Engineer: The target is a DUF559 domain-containing protein from Alphaproteobacteria: MGRSSIDQTTRARSRRLRREMTHQEVKLWLKLRELNRLGAGFRRQGAIGPYIADFVWFTARLVIEVDGDQHGNLRQATDLQRDDWLRQEGFIVQRFWNHEIDGNLDGVMQAISERIQCRLEGN

The starting minibinder is: MSYEEILEKLRALALLFALKNRKAVSLEEYAEKLKPFFGYDDDDDDYDYPVKSEEDFREILSEMEEYFSELYRKYPGDSTLEAILSIIRRRKSQ

Predicted structure:
């Protein structure tokens, strides 16, 4: 009886889902961790109802998503349903393209910081 | 309100203060001062507060008040620090 492959399948949990990030997700996560040291509460690949968000701060109800380049329109319809559900639950979703993370990470972090300030100042 | 909810509120306000004063505050020094209060997760995204109970929280409240009062003397009139100190002092009186 093999000990590794069967056990690995039966132990597939949220912890395993969080071990695989893209290069752009890693870049952004390192910046979000700096904010966590200052008081933010971002988590990687957090479950929100039926969805998994790339990054979420639950108490601020803020979701941050990193999107790859589009290859078609199929994802747009699913994104609208997901966003609508998240909005009904009080979440705000900020999305950034991979090329924004790679080419303008400072601008991405400024936009995130501005959203955080708006959210924390009571709105 | 649970000590956990109060900690989350205080942590969010501490971040707001840092974001509003990022040029005037040594962010590395600030982060180190916050660590005993709120912790941080270096390698694990299942992050636990260093405060694990109401008793832990009450013991740390005086340390928090001392630090944020010191900061308020450096930044008098800051509304975020006033909110932080108000929460701490109200909880200490309960």
């Amino acid at each position: 009886m093999g000990r590794s492959s069967i056990d690995q399948t039966t132990r597939a949990r949220s912890r395993r889902l969080r071990r695989e990030m893209t290069h752009q997700e890693v870049k952004l996560w390192l910046k979000l961790r700096e904010l966590n040291r200052l008081g933010a509460g971002f988590r990687r690949q957090g479950a929100i109802g039926p969805y998994i968000a790339d990054f979420v701060w639950f108490t601020a109800r803020l979701v941050i998503e990193v999107d790859g380049d589009q290859h078609g329109n199929l994802r747009q319809a699913t994104d609208l349903q997901r966003d609508d559900w998240l909005r009904q639950e009080g979440f705000i979703v900020q999305r950034f393209w991979n090329h924004e993370i790679d080419g303008n990470l400072d601008g991405v972090m400024q936009a995130i910081s501005e959203r955080i300030q708006c959210r924390l100042e009571g709105n | 309100m649970s000590y956990e909810e109060i900690l989350e509120k205080l942590r969010a306000l501490a971040l707001l203060f840092a974001l509003k004063n990022r040029k005037a505050v040594s962010l590395e020094e600030y982060a180190e001062k916050l660590k005993p209060f709120f912790g941080y997760d270096d390698d694990d995204d299942d992050y636990d507060y260093p405060v694990k109970s109401e008793e832990d929280f009450r013991e740390i409240l005086s340390e928090m008040e001392e630090y944020f009062s010191e900061l308020y003397r450096k930044y008098p009139g800051d509304s975020t620090l006033e909110a932080i100190l108000s929460i701490i002092r109200r909880r200490k009186s309960q």

Analyst: All structures and binding outcomes here are computed predictions, not measurements.

Engineer: What does L15M+L16N+D46W do?

Analyst: Predicted affinity falls sharply, and the model cannot place the binder reliably. In its first helix, Leu15 lies against target Leu38, Gly39, Ala40 and Trp57, and Leu16 against target Gln117, Leu120 and Glu121. Polar asparagine may suit that packing poorly, though the methionine or the loop's new tryptophan could also contribute.

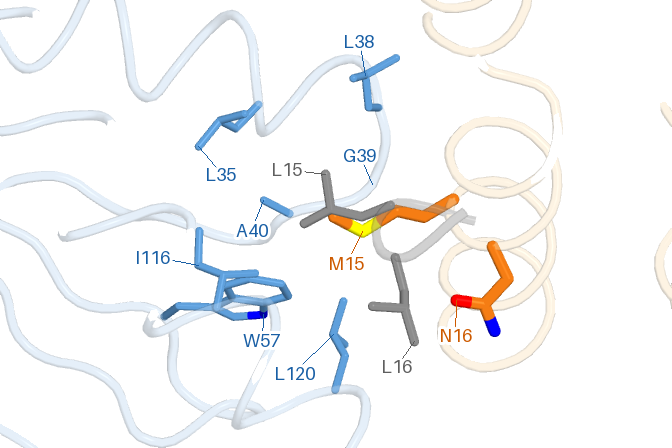
L15M and L16N near target Leu38, Trp57 and Leu120, with old side chains gray, new ones orange and target residues blue. The close-ups each come from a single predicted structure, whose polar contacts are dashed; the text goes by what most predictions agree on, which may be fewer bonds.

Engineer: And Y40R, in the binder's loop?

Analyst: Predicted affinity is about level. Tyr40 rests against target Arg37, whereas arginine finds no lasting partner. Binder Asp43 gains a salt bridge to target Arg44, perhaps offsetting that loss.

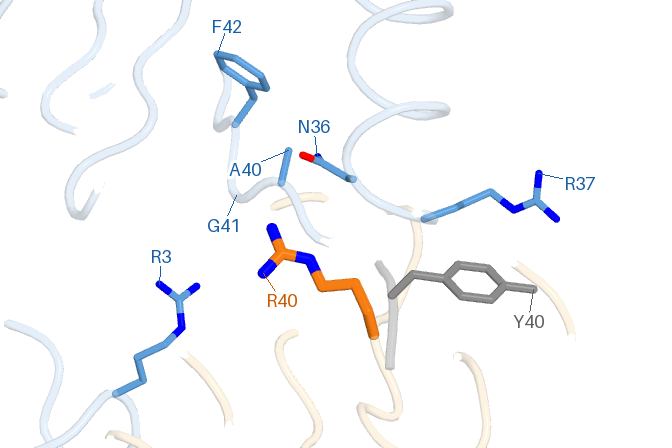
Y40R near target Asn36 and Arg37.

Engineer: What about E8G+L16Y+E32Y?

Analyst: It is far less likely to bind, by the model, with no dependable placement. The replacements remove Glu8's hydrogen bond to target Thr59 and Glu32's salt bridge to target Arg37, and enlarge position 16. Glycine may also loosen the helix, but these effects cannot be separated.

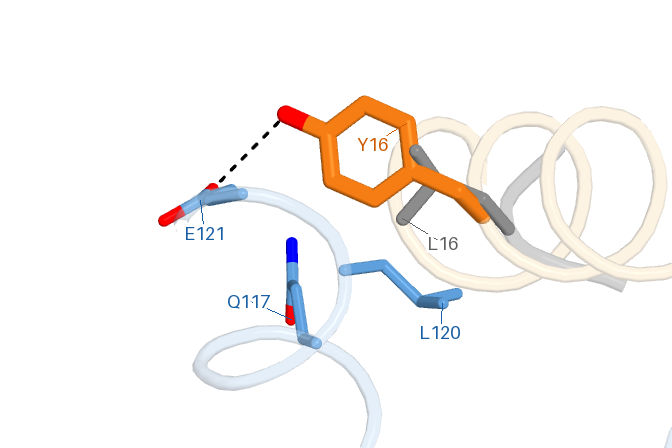
L16Y beside target Gln117, Leu120 and Glu121.

Engineer: How does L15F+D43E+D46E fare?

Analyst: Predicted affinity rises, making this the parent sequence. Phe15 keeps leucine's contacts and also reaches target Leu35 and Ile116, plausibly filling that hydrophobic patch more fully. Neither loop glutamate holds the target, although binder Tyr40 now meets target Asn36. No replacement can take sole credit.

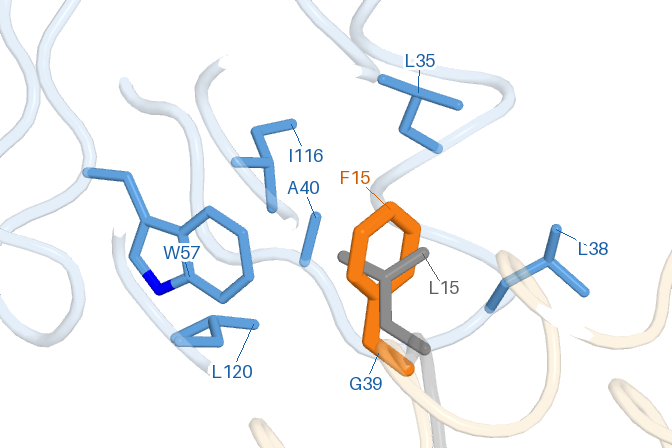
L15F among target Leu35, Leu38, Trp57 and Ile116.

Engineer: What happens with R11H+D45E?

Analyst: The mutant scores far below the parent sequence. His11 preserves the hydrogen bond to target Gly39's backbone, and Glu45 the salt bridge to target Arg33. However, position 45 leaves target Trp29, the binder shifts, and its Tyr47 loses a hydrogen bond to Gly39. Similar local chemistry apparently can still disturb the loop.

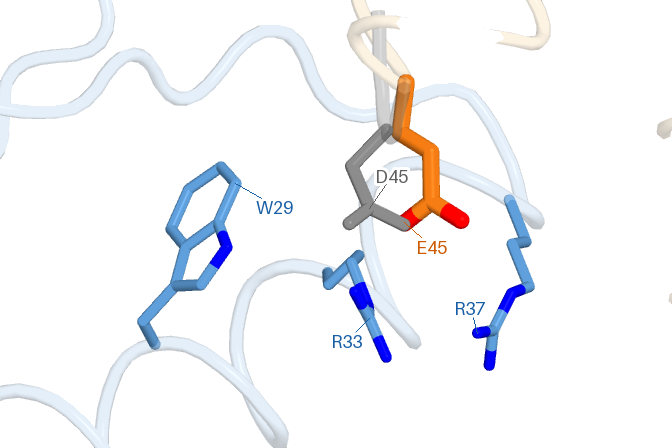
D45E near target Trp29, Arg33 and Arg37.

Engineer: And Y30W, in the second helix?

Analyst: Predicted affinity is lower. Tyr30 only grazes target Leu38, and tryptophan makes no persistent contact. The binder moves, separating its Leu34 from Leu38 and its Glu8 from target Thr59, so the larger ring may act indirectly.

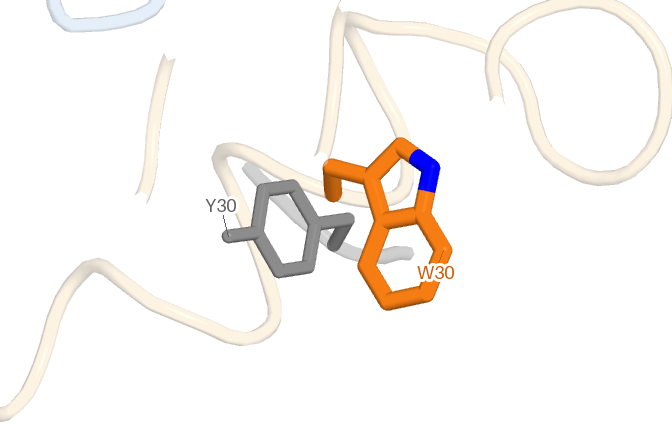
Y30W, with the old binder overlaid on the new pose and no target residue close enough to draw.

Engineer: What comes of E32D+D45E+E46W?

Analyst: Predicted affinity drops steeply. The shorter Asp32 loses a marginal contact with target Arg37, Glu45 trades target Arg33 for Arg15 and Arg18, and Trp46 only skims the target. The binder shifts and its Tyr47 leaves target Asn36, again suggesting a displaced loop.

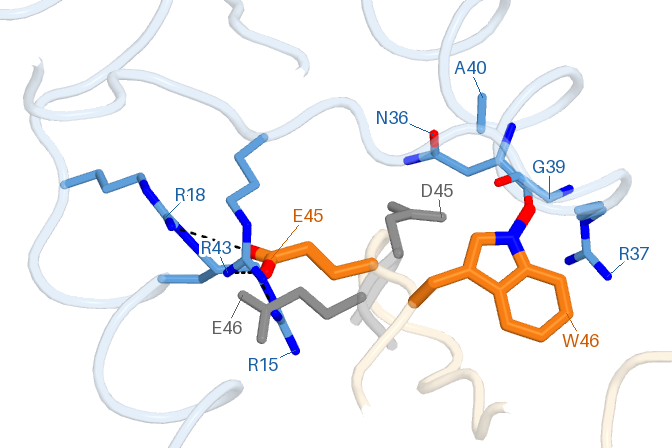
D45E and E46W near target Arg15, Arg18 and Arg43, with the old binder overlaid on the new pose.

Engineer: How about E8D+A18V?

Analyst: It scores above the parent sequence and takes its place. Asp8 gives up the hydrogen bond to target Thr59, while Val18, like alanine, just brushes target Leu38. These contacts do not explain the gain.

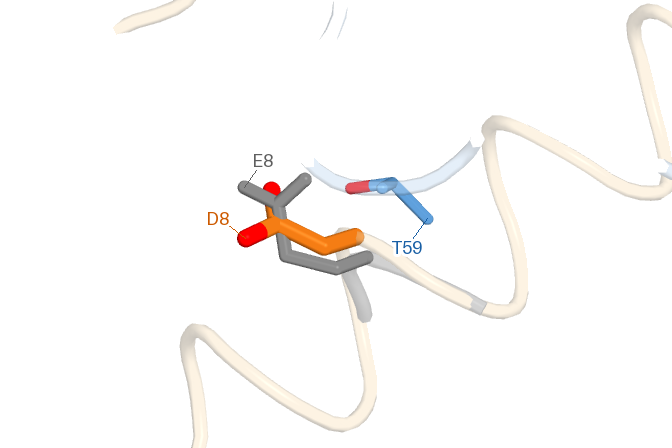
E8D beside target Thr59.

Engineer: What if F15L restores the leucine?

Analyst: Predicted affinity is essentially unchanged, so Phe15 stays. Leucine loses target Leu35 and Ile116 but picks up Leu120 and retains the middle of the patch. Either hydrophobic side chain seems to serve in this background.

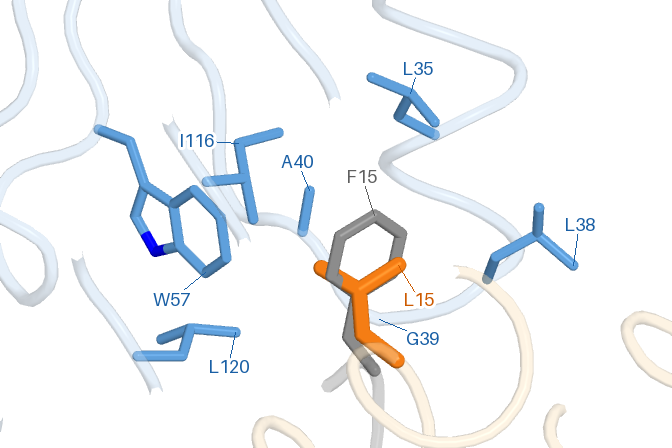
F15L among target Leu35, Leu38, Trp57, Ile116 and Leu120.

Engineer: And L16F+Y40W?

Analyst: This mutant is less likely to bind, by the model. Phe16 keeps target Leu120 and Glu121 but loses Gln117, while Trp40 retains tyrosine's contacts with target Asn36 and Arg37. A poorer fit at 16 is plausible, though not isolated.

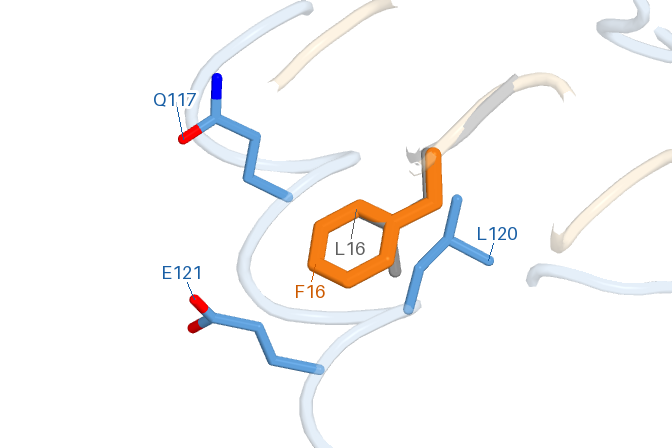
L16F beside target Gln117, Leu120 and Glu121.

Engineer: What does F15R do?

Analyst: Predicted affinity is far lower, and no trustworthy pose emerges. Phenylalanine covers target Leu35, Leu38, Trp57 and Ile116. Burying a charge among these nonpolar groups is probably costly, which fits leucine being tolerated.

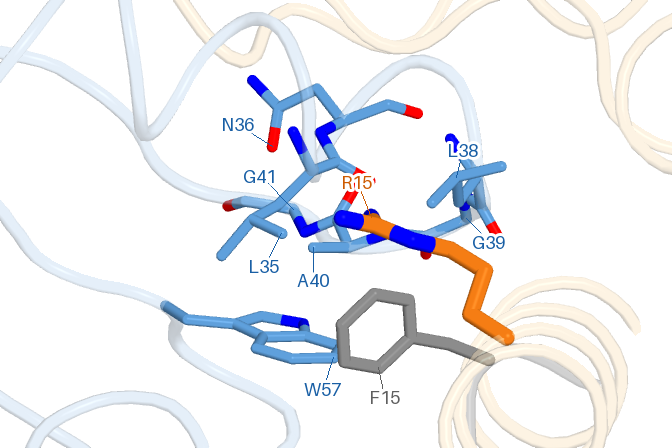
F15R near target Leu35, Leu38 and Trp57, with the mutant overlaid on the earlier design's pose.

Engineer: What about D8I+L16V?

Analyst: It scores well below the parent sequence, a large loss. Ile8 drops the faint contact with target Thr59, Val16 no longer reaches target Gln117, and binder Tyr47 loosens its hold. Both new residues are beta-branched and less suited to helices than leucine, which may contribute.

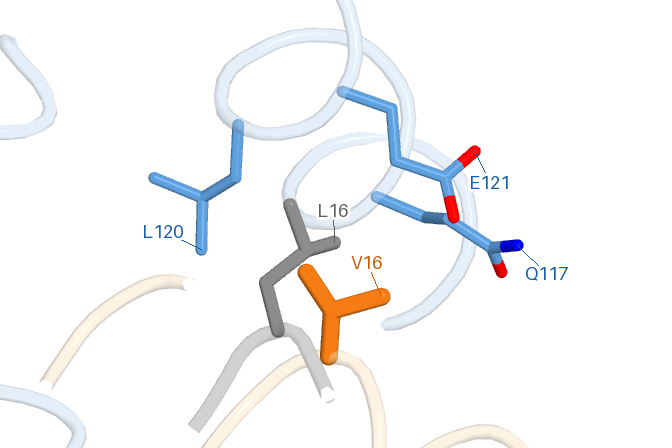
L16V beside target Gln117, Leu120 and Glu121.

Engineer: And R22E+D45Y+Y47R?

Analyst: Predicted affinity falls a long way. Glu22 loses a slight contact with target Ser113, and Tyr45 exchanges the salt bridge with target Arg33 for contact with target Arg11. Arg47 abandons tyrosine's packing and hydrogen bonds at target Asn36 and Gly39. The binder shifts and its Tyr40 detaches, suggesting the loop has lost its anchoring.

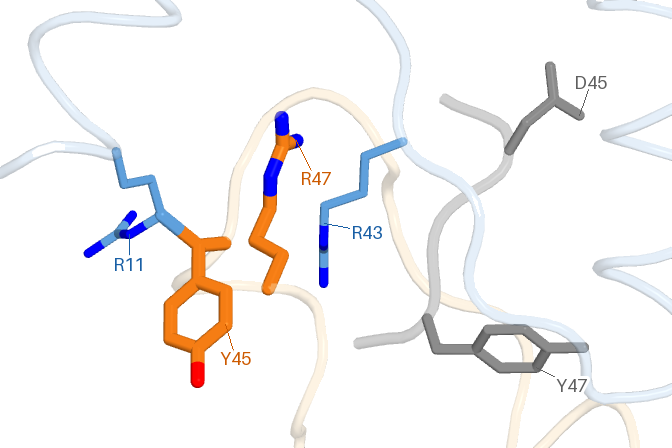
D45Y and Y47R near target Arg11 and Arg43, with the old binder overlaid on the new pose.

Engineer: How does D45G fare?

Analyst: Predicted affinity is higher, and this becomes the parent sequence. The salt bridge to target Arg33 goes, but Gly45's backbone hydrogen-bonds to target Asn36. Binder Tyr40 and Asp42 gain hydrogen bonds with Arg33, and binder Glu28 pairs with target Arg37. Glycine probably lets the loop settle in a way larger residues hinder.

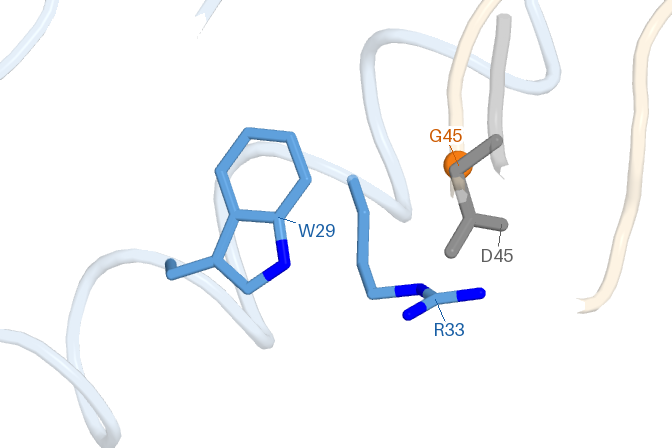
D45G near target Trp29 and Arg33.

Engineer: What happens with R11K+E28I+Y40R?

Analyst: It scores about even with the parent sequence, which is retained. Lys11 hydrogen-bonds to the backbone of target Ala40 as well as Gly39. Ile28 forfeits the salt bridge to target Arg37, and Arg40 brings a like charge near it. New bonds from binder Asp41 to target Arg33 and Asn36 may compensate.

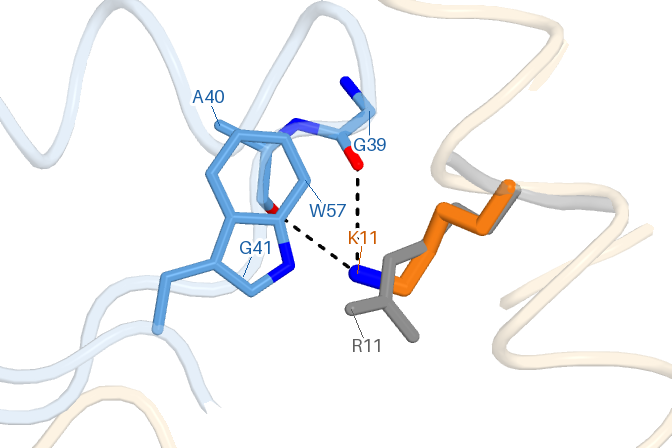
R11K near target Gly39, Ala40 and Trp57.

Engineer: And D42E+T80V?

Analyst: Predicted affinity hardly moves, so neither is kept. Glu42's backbone still hydrogen-bonds to target Arg33, though the salt bridge to target Arg37 disappears. Position 80, in the fourth helix, has no regular target contact either way.

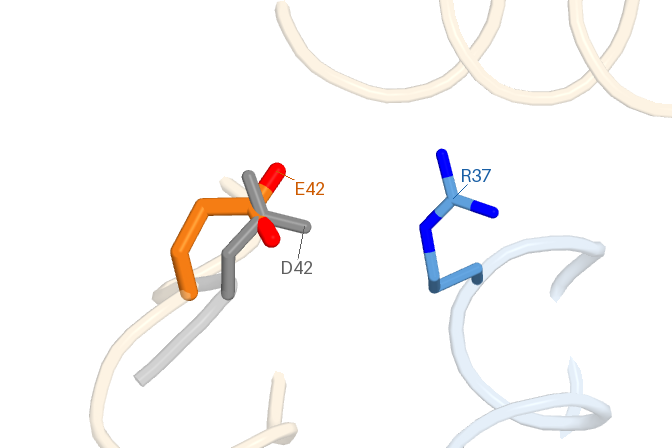
D42E beside target Arg37, with the old binder overlaid on the new pose.

Engineer: What about F15L+D42E?

Analyst: Predicted affinity falls. Leu15 loses target Leu35 and Ile116, this time without gaining Leu120. Glu42 keeps its bonds, but binder Tyr40 loses its hydrogen bond to target Arg33. Each replacement appeared in a neutral mutant earlier, so small costs may add up, or the background may matter.

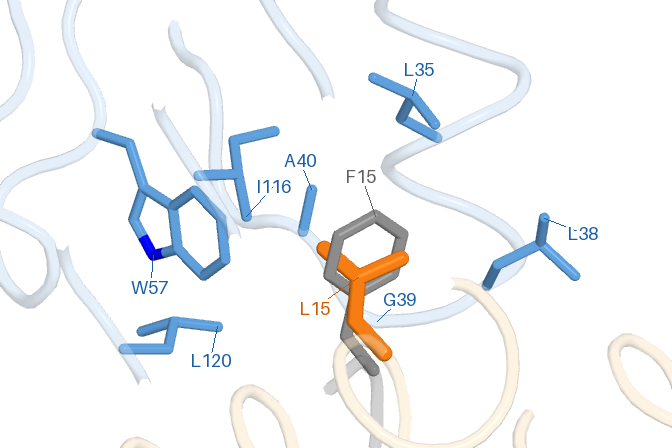
F15L among target Leu35, Leu38, Trp57 and Ile116.

Engineer: And A12E+R22H+Y40W?

Analyst: The mutant scores below the parent sequence. Glu12 meets target Trp57 and hydrogen-bonds to target Thr59, but brings charge to the hydrophobic patch's edge. His22 leaves target Ser113, and Trp40 loses target Arg33 and Asn36. Binder Gly45 and Tyr47 also lose contacts with Asn36, so the cause may be shared.

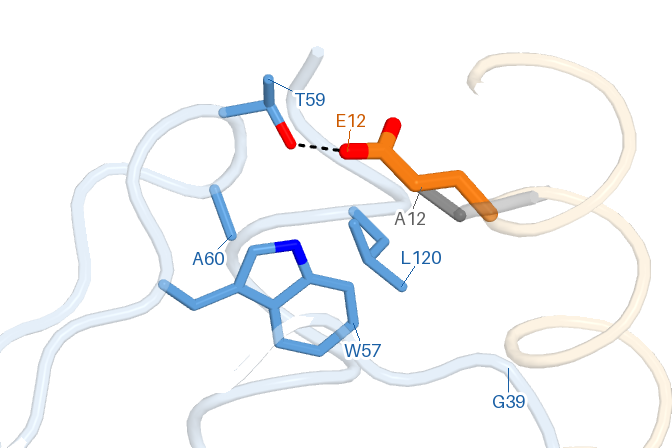
A12E near target Trp57, Thr59 and Leu120.

Engineer: Which design is best overall?

Analyst: The one carrying E8D+L15F+A18V+D43E+D45G+D46E, with a confidently modelled interface and predicted affinity far above the start: MSYEEILDKLRALAFLFVLKNRKAVSLEEYAEKLKPFFGYDDEDGEYDYPVKSEEDFREILSEMEEYFSELYRKYPGDSTLEAILSIIRRRKSQ

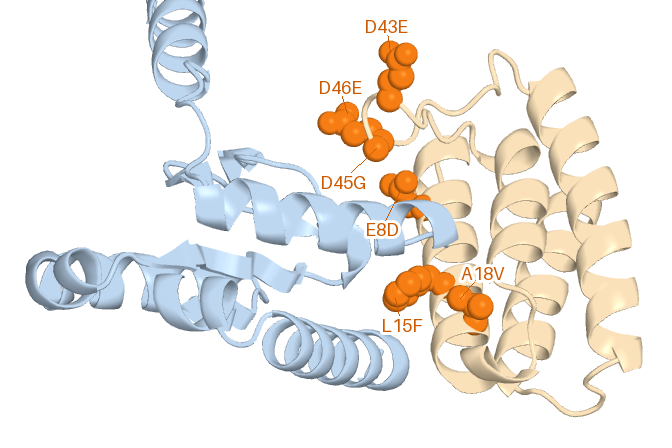
The final complex, with the target pale blue, the binder pale orange and side chains that differ from the start as orange spheres.

Engineer: What does this target want from a binder?

Analyst: The predictions favor a hydrophobic residue at binder position 15, against target Leu35, Leu38, Trp57 and Ile116. Phenylalanine reaches furthest, and leucine sometimes suffices. Leucine also suits position 16, spanning target Gln117, Leu120 and Glu121, although its alternatives appear only in combinations. Binder Val18, Leu27 and Leu34 surround target Leu38, and arginine or lysine at 11 bonds to target Gly39's backbone.

Around that core, binder Glu28, Glu32 and Asp42 complement target Arg37, and binder Lys20 pairs with target Glu121, though some salt bridges appear expendable. In the loop, the predictions favor glycine at 45 and a Tyr47 seated on target Asn36 and Gly39. They argue against arginine at 15 and tryptophan at 30 and, less conclusively, against changing Leu16 or enlarging position 45.